Variants of a minibinder against geranylgeranylglyceryl phosphate synthase

Target, geranylgeranylglyceryl phosphate synthase from Flavobacteriaceae: MSILEQLLAARQSGARLLAVLLDPEKQGVAELNDFFRRIESLPVTHFLVGGSTGSGPATDTLVRALKARTHLPVVLFPGSSDQLSDAADGLLFLSLLSGRNPEYLIGQQVQAAAVLRQAPYEVLATAYLLLDGGNESAVQRVSETLPLSQENSELIVDTAFAAQLLGFKLLYLEAGSGAAVPVRESVIEQVFNTVDLPLVVGGGIRSKSALEAAYRAGATMVVVGTAFEKEFSEF

Starting minibinder, 82 residues: SMAALLRSVERTLRENGGDRRKRDLASVKLYFAAFYALRSGDLSDEEADAMRQIQRLSRLADGLAAAGDDPDERARVLRRFQ

A model of the two together, with the target as the first chain:
């Protein structure tokens, strides 16, 4: 069963997918046994790997070490120059639909495509919606776009539906790493009621109550990261 | 670091922009770096400026590679990026 089929089945059944995002420059292979013990009581279903600006083969090393220790899917989440690993099960191929900058919508994706045509893993066309998580983001300066305001649910919903019409396979609702507030339940619910795509939700989810609220609102997969690694007992 | 990564990508595009494989790998690095910056929000003004310049350089390298040795096409590509 492909990763996309797992996501679609989970959306239809109401199964709750939990992804842990690992930074290959912060998660050492030697500490993986301790890591697996810390998450043992959590219903982890997927691993995402990415989220650093490091160099060298750290991503490939971590992906292979994970694959040796688990049958769970390991999916690349873009975040550094050496984030590719042929051992991965998939890659989230992101397009920034929350903005109107063609460089982030399609420009950089065309330039990356030549490498990804040869990818031995599943490449998932992912509509990436960056939502305002309460902190000013430097992304405005580089992309010349703003995160979508979570007060403007109509625009978020229309953007999500446009992604479905354009043929994207899943939506990623992103509040941002270190966000002060996660994606609001009302936003997740309105998107869920409008599109048929699996919903991946990440950013600012640091408690069991926030995690459960995202699932109740219709999230298919919730992504947790660095705070998750340090605060496992709070879940 | 992001600054070091961006300098590495820029160097590759300037020195090896005609080498299809090296250009493609540099472009993937730039794509990943851009989406890391979007997700993390941790990007200085200097890094943001460098990233925009390198994104333009990447498109220029593609355009020059496509123009090959045709001097009129190369001049046309260069005018688009001024």
């Amino acid at each position: 069963m492909s990763i996309l089929e797992q996501l679609l089945a989970a959306r239809q059944s109401g199964a709750r997918l939990l992804a842990v995002l690992l930074d290959p420059e912060k998660q050492g292979v030697a500490e993986l046994n301790d890591f697996f013990r810390r998450i043992e009581s959590l219903p982890v279903t997927h691993f995402l790997v990415g989220g650093s600006t490091g160099s060298g083969p750290a991503t490939d090393t971590l992906v292979r070490a994970l694959k040796a220790r688990t049958h769970l899917p390991v999916v690349l989440f873009p975040g550094s120059s050496d984030q590719l690993s042929d051992a991965a099960d998939g890659l989230l191929f992101l397009s920034l639909l929350s903005g109107r900058n063609p460089e982030y919508l399609i420009g950089q994706q065309v330039q990356a495509a030549a490498v990804l045509r040869q990818a031995p893993y599943e490449v998932l066309a992912t509509a990436y919606l960056l939502l305002d998580g309460g902190n000013e983001s430097a992304v405005q300066r580089v992309s010349e776009t703003l995160p979508l305001s979570q007060e403007n649910s109509e625009l978020i919903v229309d953007t999500a539906f446009a992604a479905q019409l354009l043929g994207f396979k899943l939506l990623y609702l992103e509040a941002g790493s270190g966000a002060a507030v996660p994606v609001r339940e009302s936003v997740i619910e309105q998107v869920f009621n409008t599109v048929d795509l699996p919903l991946v939700v990440g950013g600012g989810i640091r408690s069991k109550s926030a995690l459960e609220a995202a699932y109740r609102a219709g999230a298919t997969m919730v992504v947790v990261g660095t705070a998750f690694e340090k605060e496992f007992s709070e879940f | 670091s992001m600054a070091a990564l961006l300098r590495s990508v820029e160097r590759t595009l300037r020195e090896n922009g005609g080498d299809r494989r090296k250009r493609d790998l540099a472009s993937v690095k730039l794509y990943f770096a851009a989406f890391y910056a979007l997700r993390s929000g941790d990007l200085s003004d200097e890094e943001a400026d460098a990233m925009r310049q390198i994104q333009r350089l990447s498109r220029l390298a593609d355009g020059l590679a496509a123009a090959g040795d045709d001097p009129d096409e190369r001049a046309r590509v260069l005018r688009r990026f001024q």

The site combined target loops around Thr53 and Pro78, a strand carrying Leu91 to Leu96, and helical stretches around Tyr104, Gln111 and Arg141. The binder laid its second helix across this surface, with its third helix alongside. All structures were models, and every effect on binding was a computed estimate with no experimental test behind it. Each design was compared with the parent sequence, meaning the best one up to that point.

Design 1, Y31A/L38V, was predicted to bind much more weakly, and the parent sequence was kept. In the binder's second helix, Tyr31 had rested against target Pro78, Phe93, Gln108, Gln109 and Ala112 and hydrogen bonded to the Leu94 backbone. Binder Leu38 had touched target Leu96 and Tyr104. The variant could not be placed reliably on the target. Shortening both side chains probably removed central packing, though their shares of the loss were unknown.

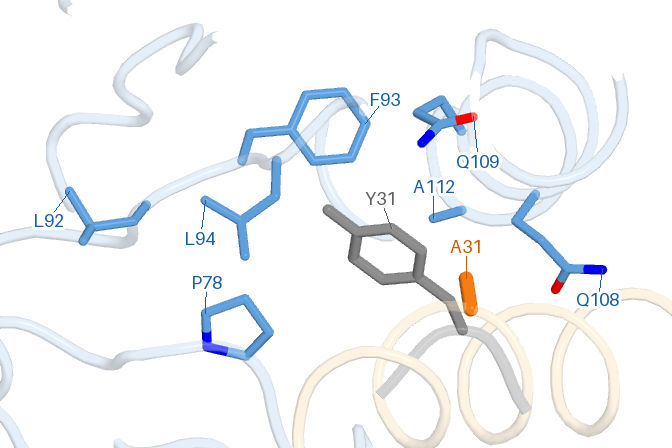
Y31A near target Phe93, Leu94 and Gln108, with the old side chain gray, the new one orange and target residues blue. The close-ups each come from a single predicted structure, whose polar contacts are dashed; the text counts only contacts that most of the models share.

With F32Y/L43R, the modelled interaction got much stronger, and design 2 became the parent sequence. Binder Tyr32 stayed against target Pro78, Ser80 and Leu84, adding Gly79 and leaving Gln83 and Leu91. In the loop after the second helix, Leu43 had touched target Val142 and made a backbone hydrogen bond to Arg141, whereas Arg43 only grazed the target near Glu136. These contacts did not explain so large a gain.

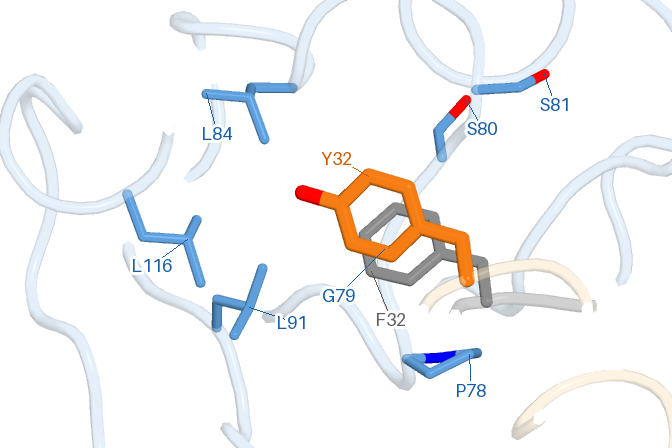
F32Y among target Pro78, Gly79, Ser80 and Leu84.

Design 3, R20L/Y32F/R39N, was predicted to weaken binding and was dropped. Binder Leu20 removed a positive charge near target Arg117 but found no lasting contact. The ring at position 32 lost target Gly79 and Ser80 and regained Leu91. Binder Asn39 hydrogen bonded to target Tyr128 and Ser177 but gave up the arginine's packing and hydrogen bond with Phe77. The lost loop contacts may have outweighed the additions.

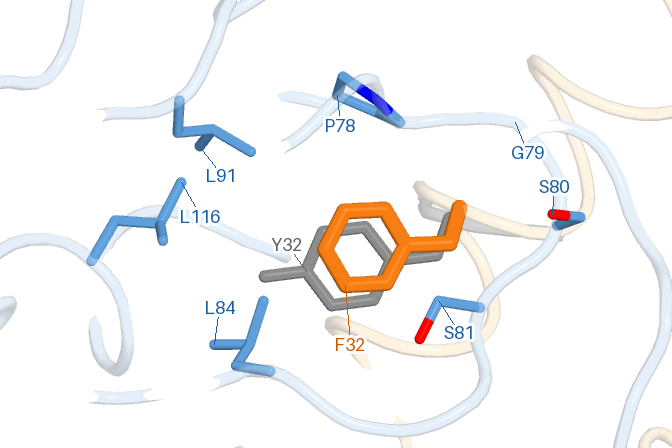
Y32F beside target Pro78, Leu84 and Leu91.

Design 4 made the single change R43D and was predicted to bind more tightly. Where the arginine had only brushed the surface, binder Asp43 formed a salt bridge with target Arg141 and a hydrogen bond to the Ala138 backbone. Together these apparently more than paid for lying near the negative charge of target Glu136. The change was carried forward.

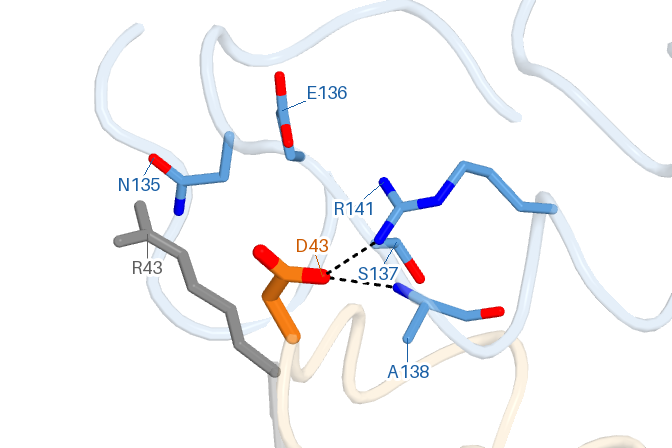
R43D near target Glu136, Ala138 and Arg141.

Y31L/A34S made the modelled interaction weaker in design 5, so neither change was kept. Binder Leu31 still touched target Gln108 and Gln109 but lost Phe93, Ala112 and the hydrogen bond to Leu94. Binder Ser34 stayed against target Tyr104 and hydrogen bonded to Gln108. That bond probably could not replace the reach of a tyrosine ring and its hydroxyl.

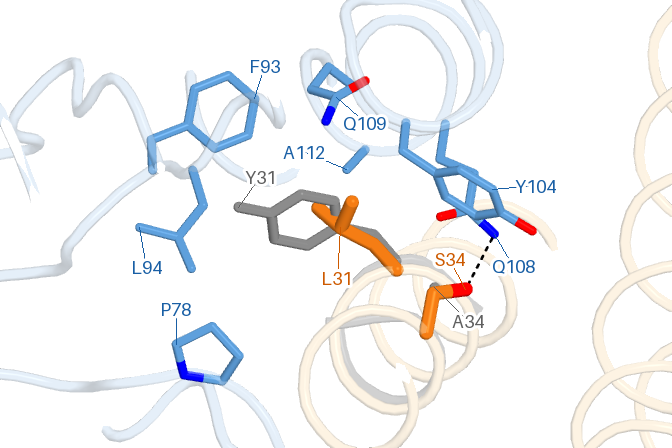
Y31L/A34S with target Phe93, Leu94, Tyr104 and Gln108.

Design 6, V28A/E47A/D62R, was predicted to strengthen binding and became the parent sequence. In the third helix, Asp62 had sat near the like charge of target Glu103. Arginine turned this into a salt bridge while retaining a hydrogen bond to target Gln111. Binder Ala28 touched target Ala112 and Val115 as valine had, and position 47 remained in marginal contact with target Val139. The charge reversal was a plausible cause, but it was not tested alone.

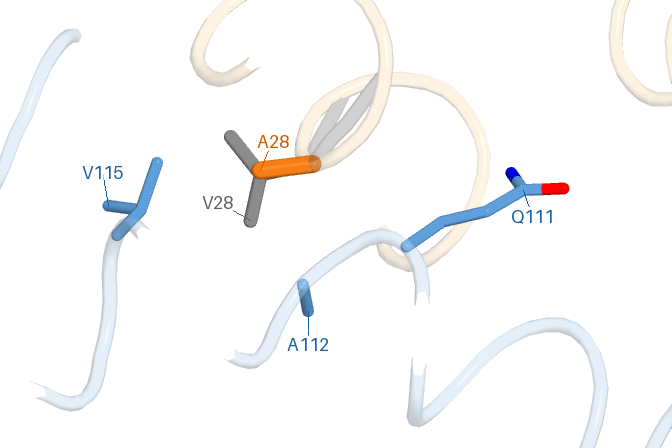
V28A facing target Gln111, Ala112 and Val115.

For design 7, Y32L/F35Y/D43Q, the prediction was weaker binding, and the parent sequence stood. Binder Leu32 kept most of the tyrosine's loop contacts. Binder Tyr35 added hydrogen bonds to target Gln109 and the Leu96 and Tyr104 backbones, but no longer packed against Pro78 or Tyr104. Neutral Gln43 bonded to the target Glu136 backbone and lost the Arg141 salt bridge, one possible source of the decline.

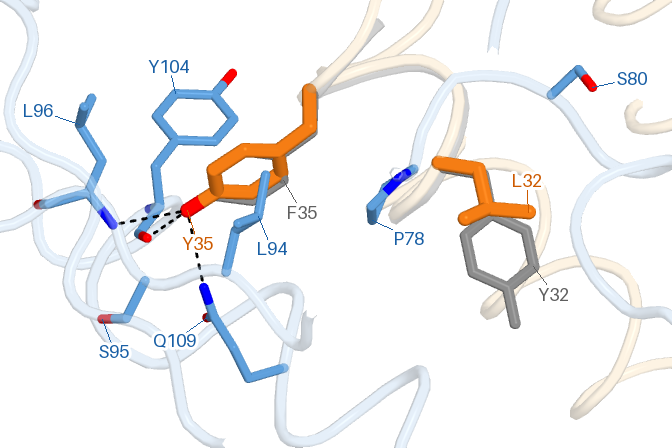
Y32L/F35Y among target Pro78, Leu96, Tyr104 and Gln109.

D24F, design 8, was predicted to bind more weakly and was set aside. Both side chains, early in the second helix, touched target Ala114, so the ring gained no new partner. Elsewhere, binder Met2 lost target Thr53, and binder Ala34 lost target Gln108. The bulkier residue may have shifted how the binder sat.

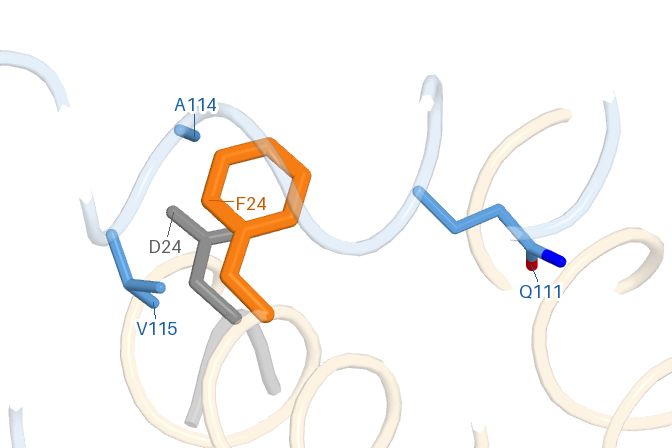
D24F next to target Gln111, Ala114 and Val115.

In design 9, F35W, the modelled interaction got weaker, so phenylalanine stayed. Binder Phe35 had fitted among target Pro78, Leu94, Leu96, Tyr104 and Tyr128. Tryptophan traded target Tyr104 for Ser95, and the backbone hydrogen bond between binder Arg39 and target Ser177 disappeared. The pocket seemed unable to take the larger ring without disturbing its neighbours.

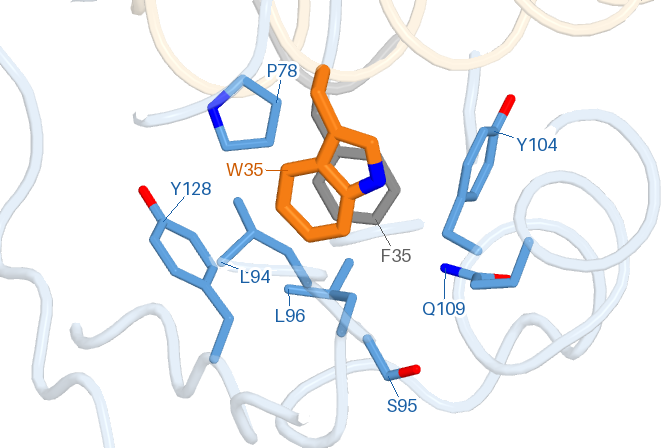
F35W surrounded by target Leu94, Leu96, Tyr104 and Tyr128.

Design 10, R21E, left predicted binding essentially unchanged and was not adopted. Neither residue at this second-helix position held a consistent contact with the target, which probably explained why reversing the charge mattered so little.

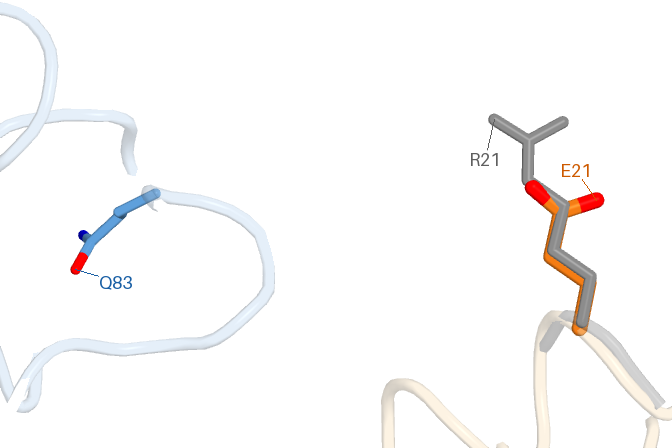
R21E shown with target Gln83.

S1N/F35K/D43R was predicted to weaken binding greatly, and design 11 was discarded. No dependable bound arrangement emerged. In the parent sequence, Ser1 had shared a backbone hydrogen bond with target Thr53, Phe35 had filled a largely nonpolar pocket, and Asp43 had paired with target Arg141. Burying a lysine and removing the salt bridge were both likely to be costly, though their effects were not separated.

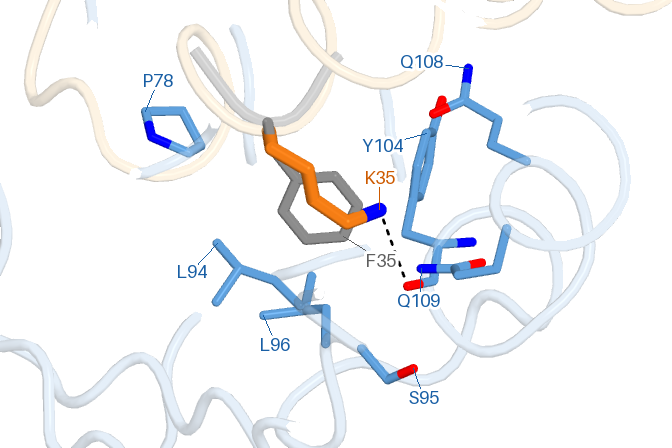
F35K among target Pro78, Leu94, Leu96 and Tyr104.

With Q55F, design 12 was predicted to bind about as well as the parent sequence, which was retained. In the third helix, Gln55 had only skimmed target Tyr104, Val142 and Ser143. Phenylalanine leaned on target Glu103, and binder Ala48 gained target Ala138 and Val142. The added contact brought no evident benefit.

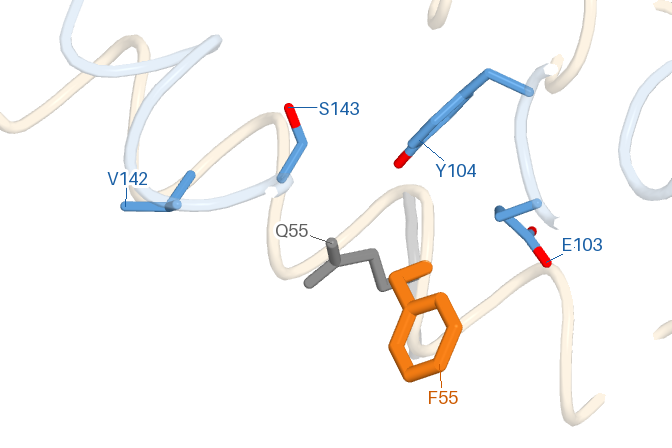
Q55F near target Glu103, Tyr104 and Val142.

Design 13, A28V/Y32F/A61L, gave a weaker modelled interaction and was not kept. Binder Val28 reached the same target residues as alanine, while Leu61 made a new contact with target Gln111. Binder Phe32 gained target Leu91 but lost Gly79 and Ser81. Several contacts elsewhere also shifted, and none clearly accounted for the result.

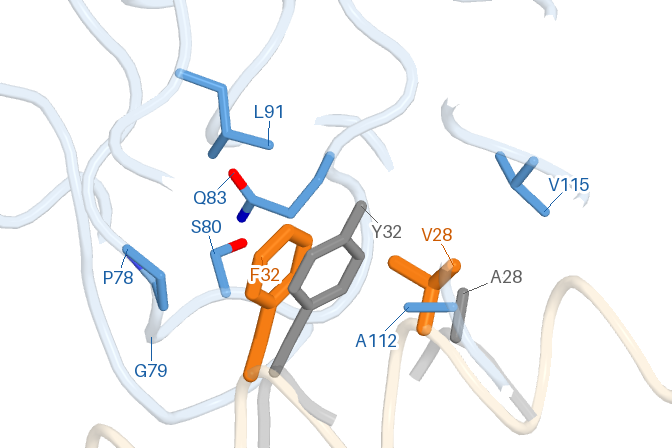
A28V/Y32F with target Pro78, Leu91, Ala112 and Val115.

Y32F/Q55E was predicted to bind more tightly, making design 14 the parent sequence. Here binder Phe32 retained target Pro78 through Ser81 and added Leu84 and Leu91. Binder Glu55 packed against target Tyr104 and hydrogen bonded to it, as a carboxylate readily does with a tyrosine hydroxyl. Because Y32F had also appeared in designs with weaker predicted binding, Glu55 was a reasonable candidate for the gain, but neither change was isolated.

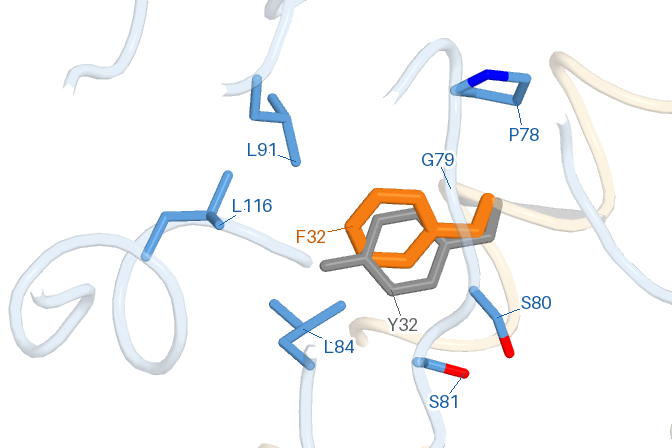
Y32F against target Pro78, Ser81, Leu84 and Leu91.

Design 15, S44M/E55Q/S58L, was predicted to weaken binding and was dropped. Binder Gln55 lost the hydrogen bond to target Tyr104. Leu58 replaced the serine's side-chain hydrogen bonds to target Gln108 and Gln111 with packing and a backbone bond. Loop position 44 hardly reached target Ala138 with either residue. The polar contacts lost from the third helix offered the simplest explanation.

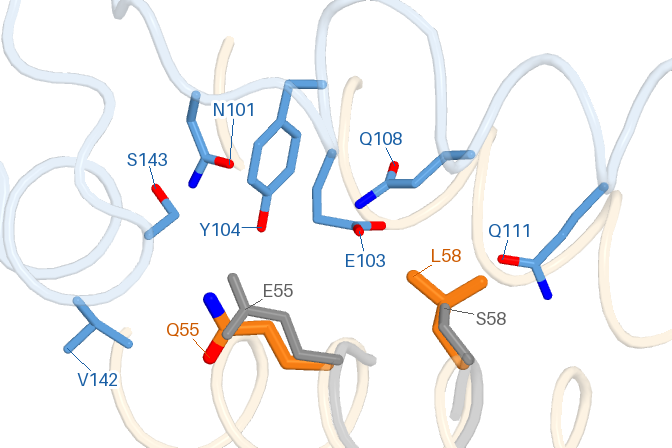
E55Q/S58L near target Tyr104, Gln108 and Gln111.

Design 14 was the best overall, with a confidently modelled interface and much tighter predicted binding than the start. Its net changes were V28A/L43D/E47A/Q55E/D62R, position 32 having returned to phenylalanine.

Best sequence: SMAALLRSVERTLRENGGDRRKRDLASAKLYFAAFYALRSGDDSDEAADAMRQIERLSRLARGLAAAGDDPDERARVLRRFQ

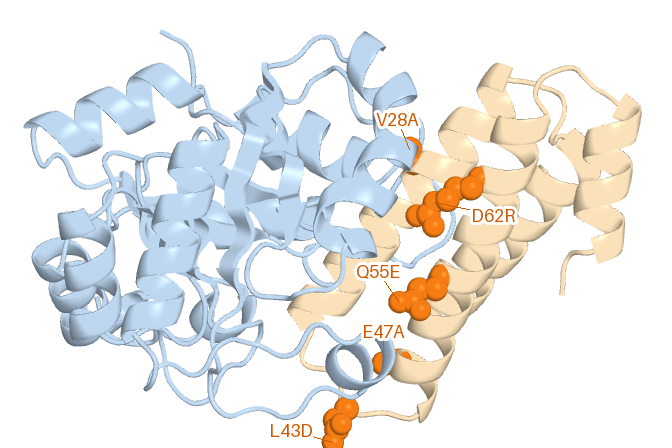
The whole final complex, with the target pale blue, the binder pale orange and side chains that differ from the start as orange spheres.

The predictions favored an aromatic core on the binder's second helix. Tyr31 supplied both packing and a hydrogen bond to the target backbone, and Phe35 suited its nonpolar pocket better than tryptophan. Phenylalanine and tyrosine at position 32 both appeared in improved designs. Around this core, the favored binder residues were polar and matched to their partners: Asp43 for target Arg141, Glu55 for target Tyr104, Ser58 for target Gln108 and Gln111, and Arg62 for target Glu103. Of these polar choices, only Asp43 was supported by a single change.

The models argued against phenylalanine at binder position 24 and tryptophan at 35. On the less direct evidence of combined changes, they also discouraged shortening Tyr31, placing a charge at 35, and giving up the hydrogen-bonding side chains of Glu55 and Ser58.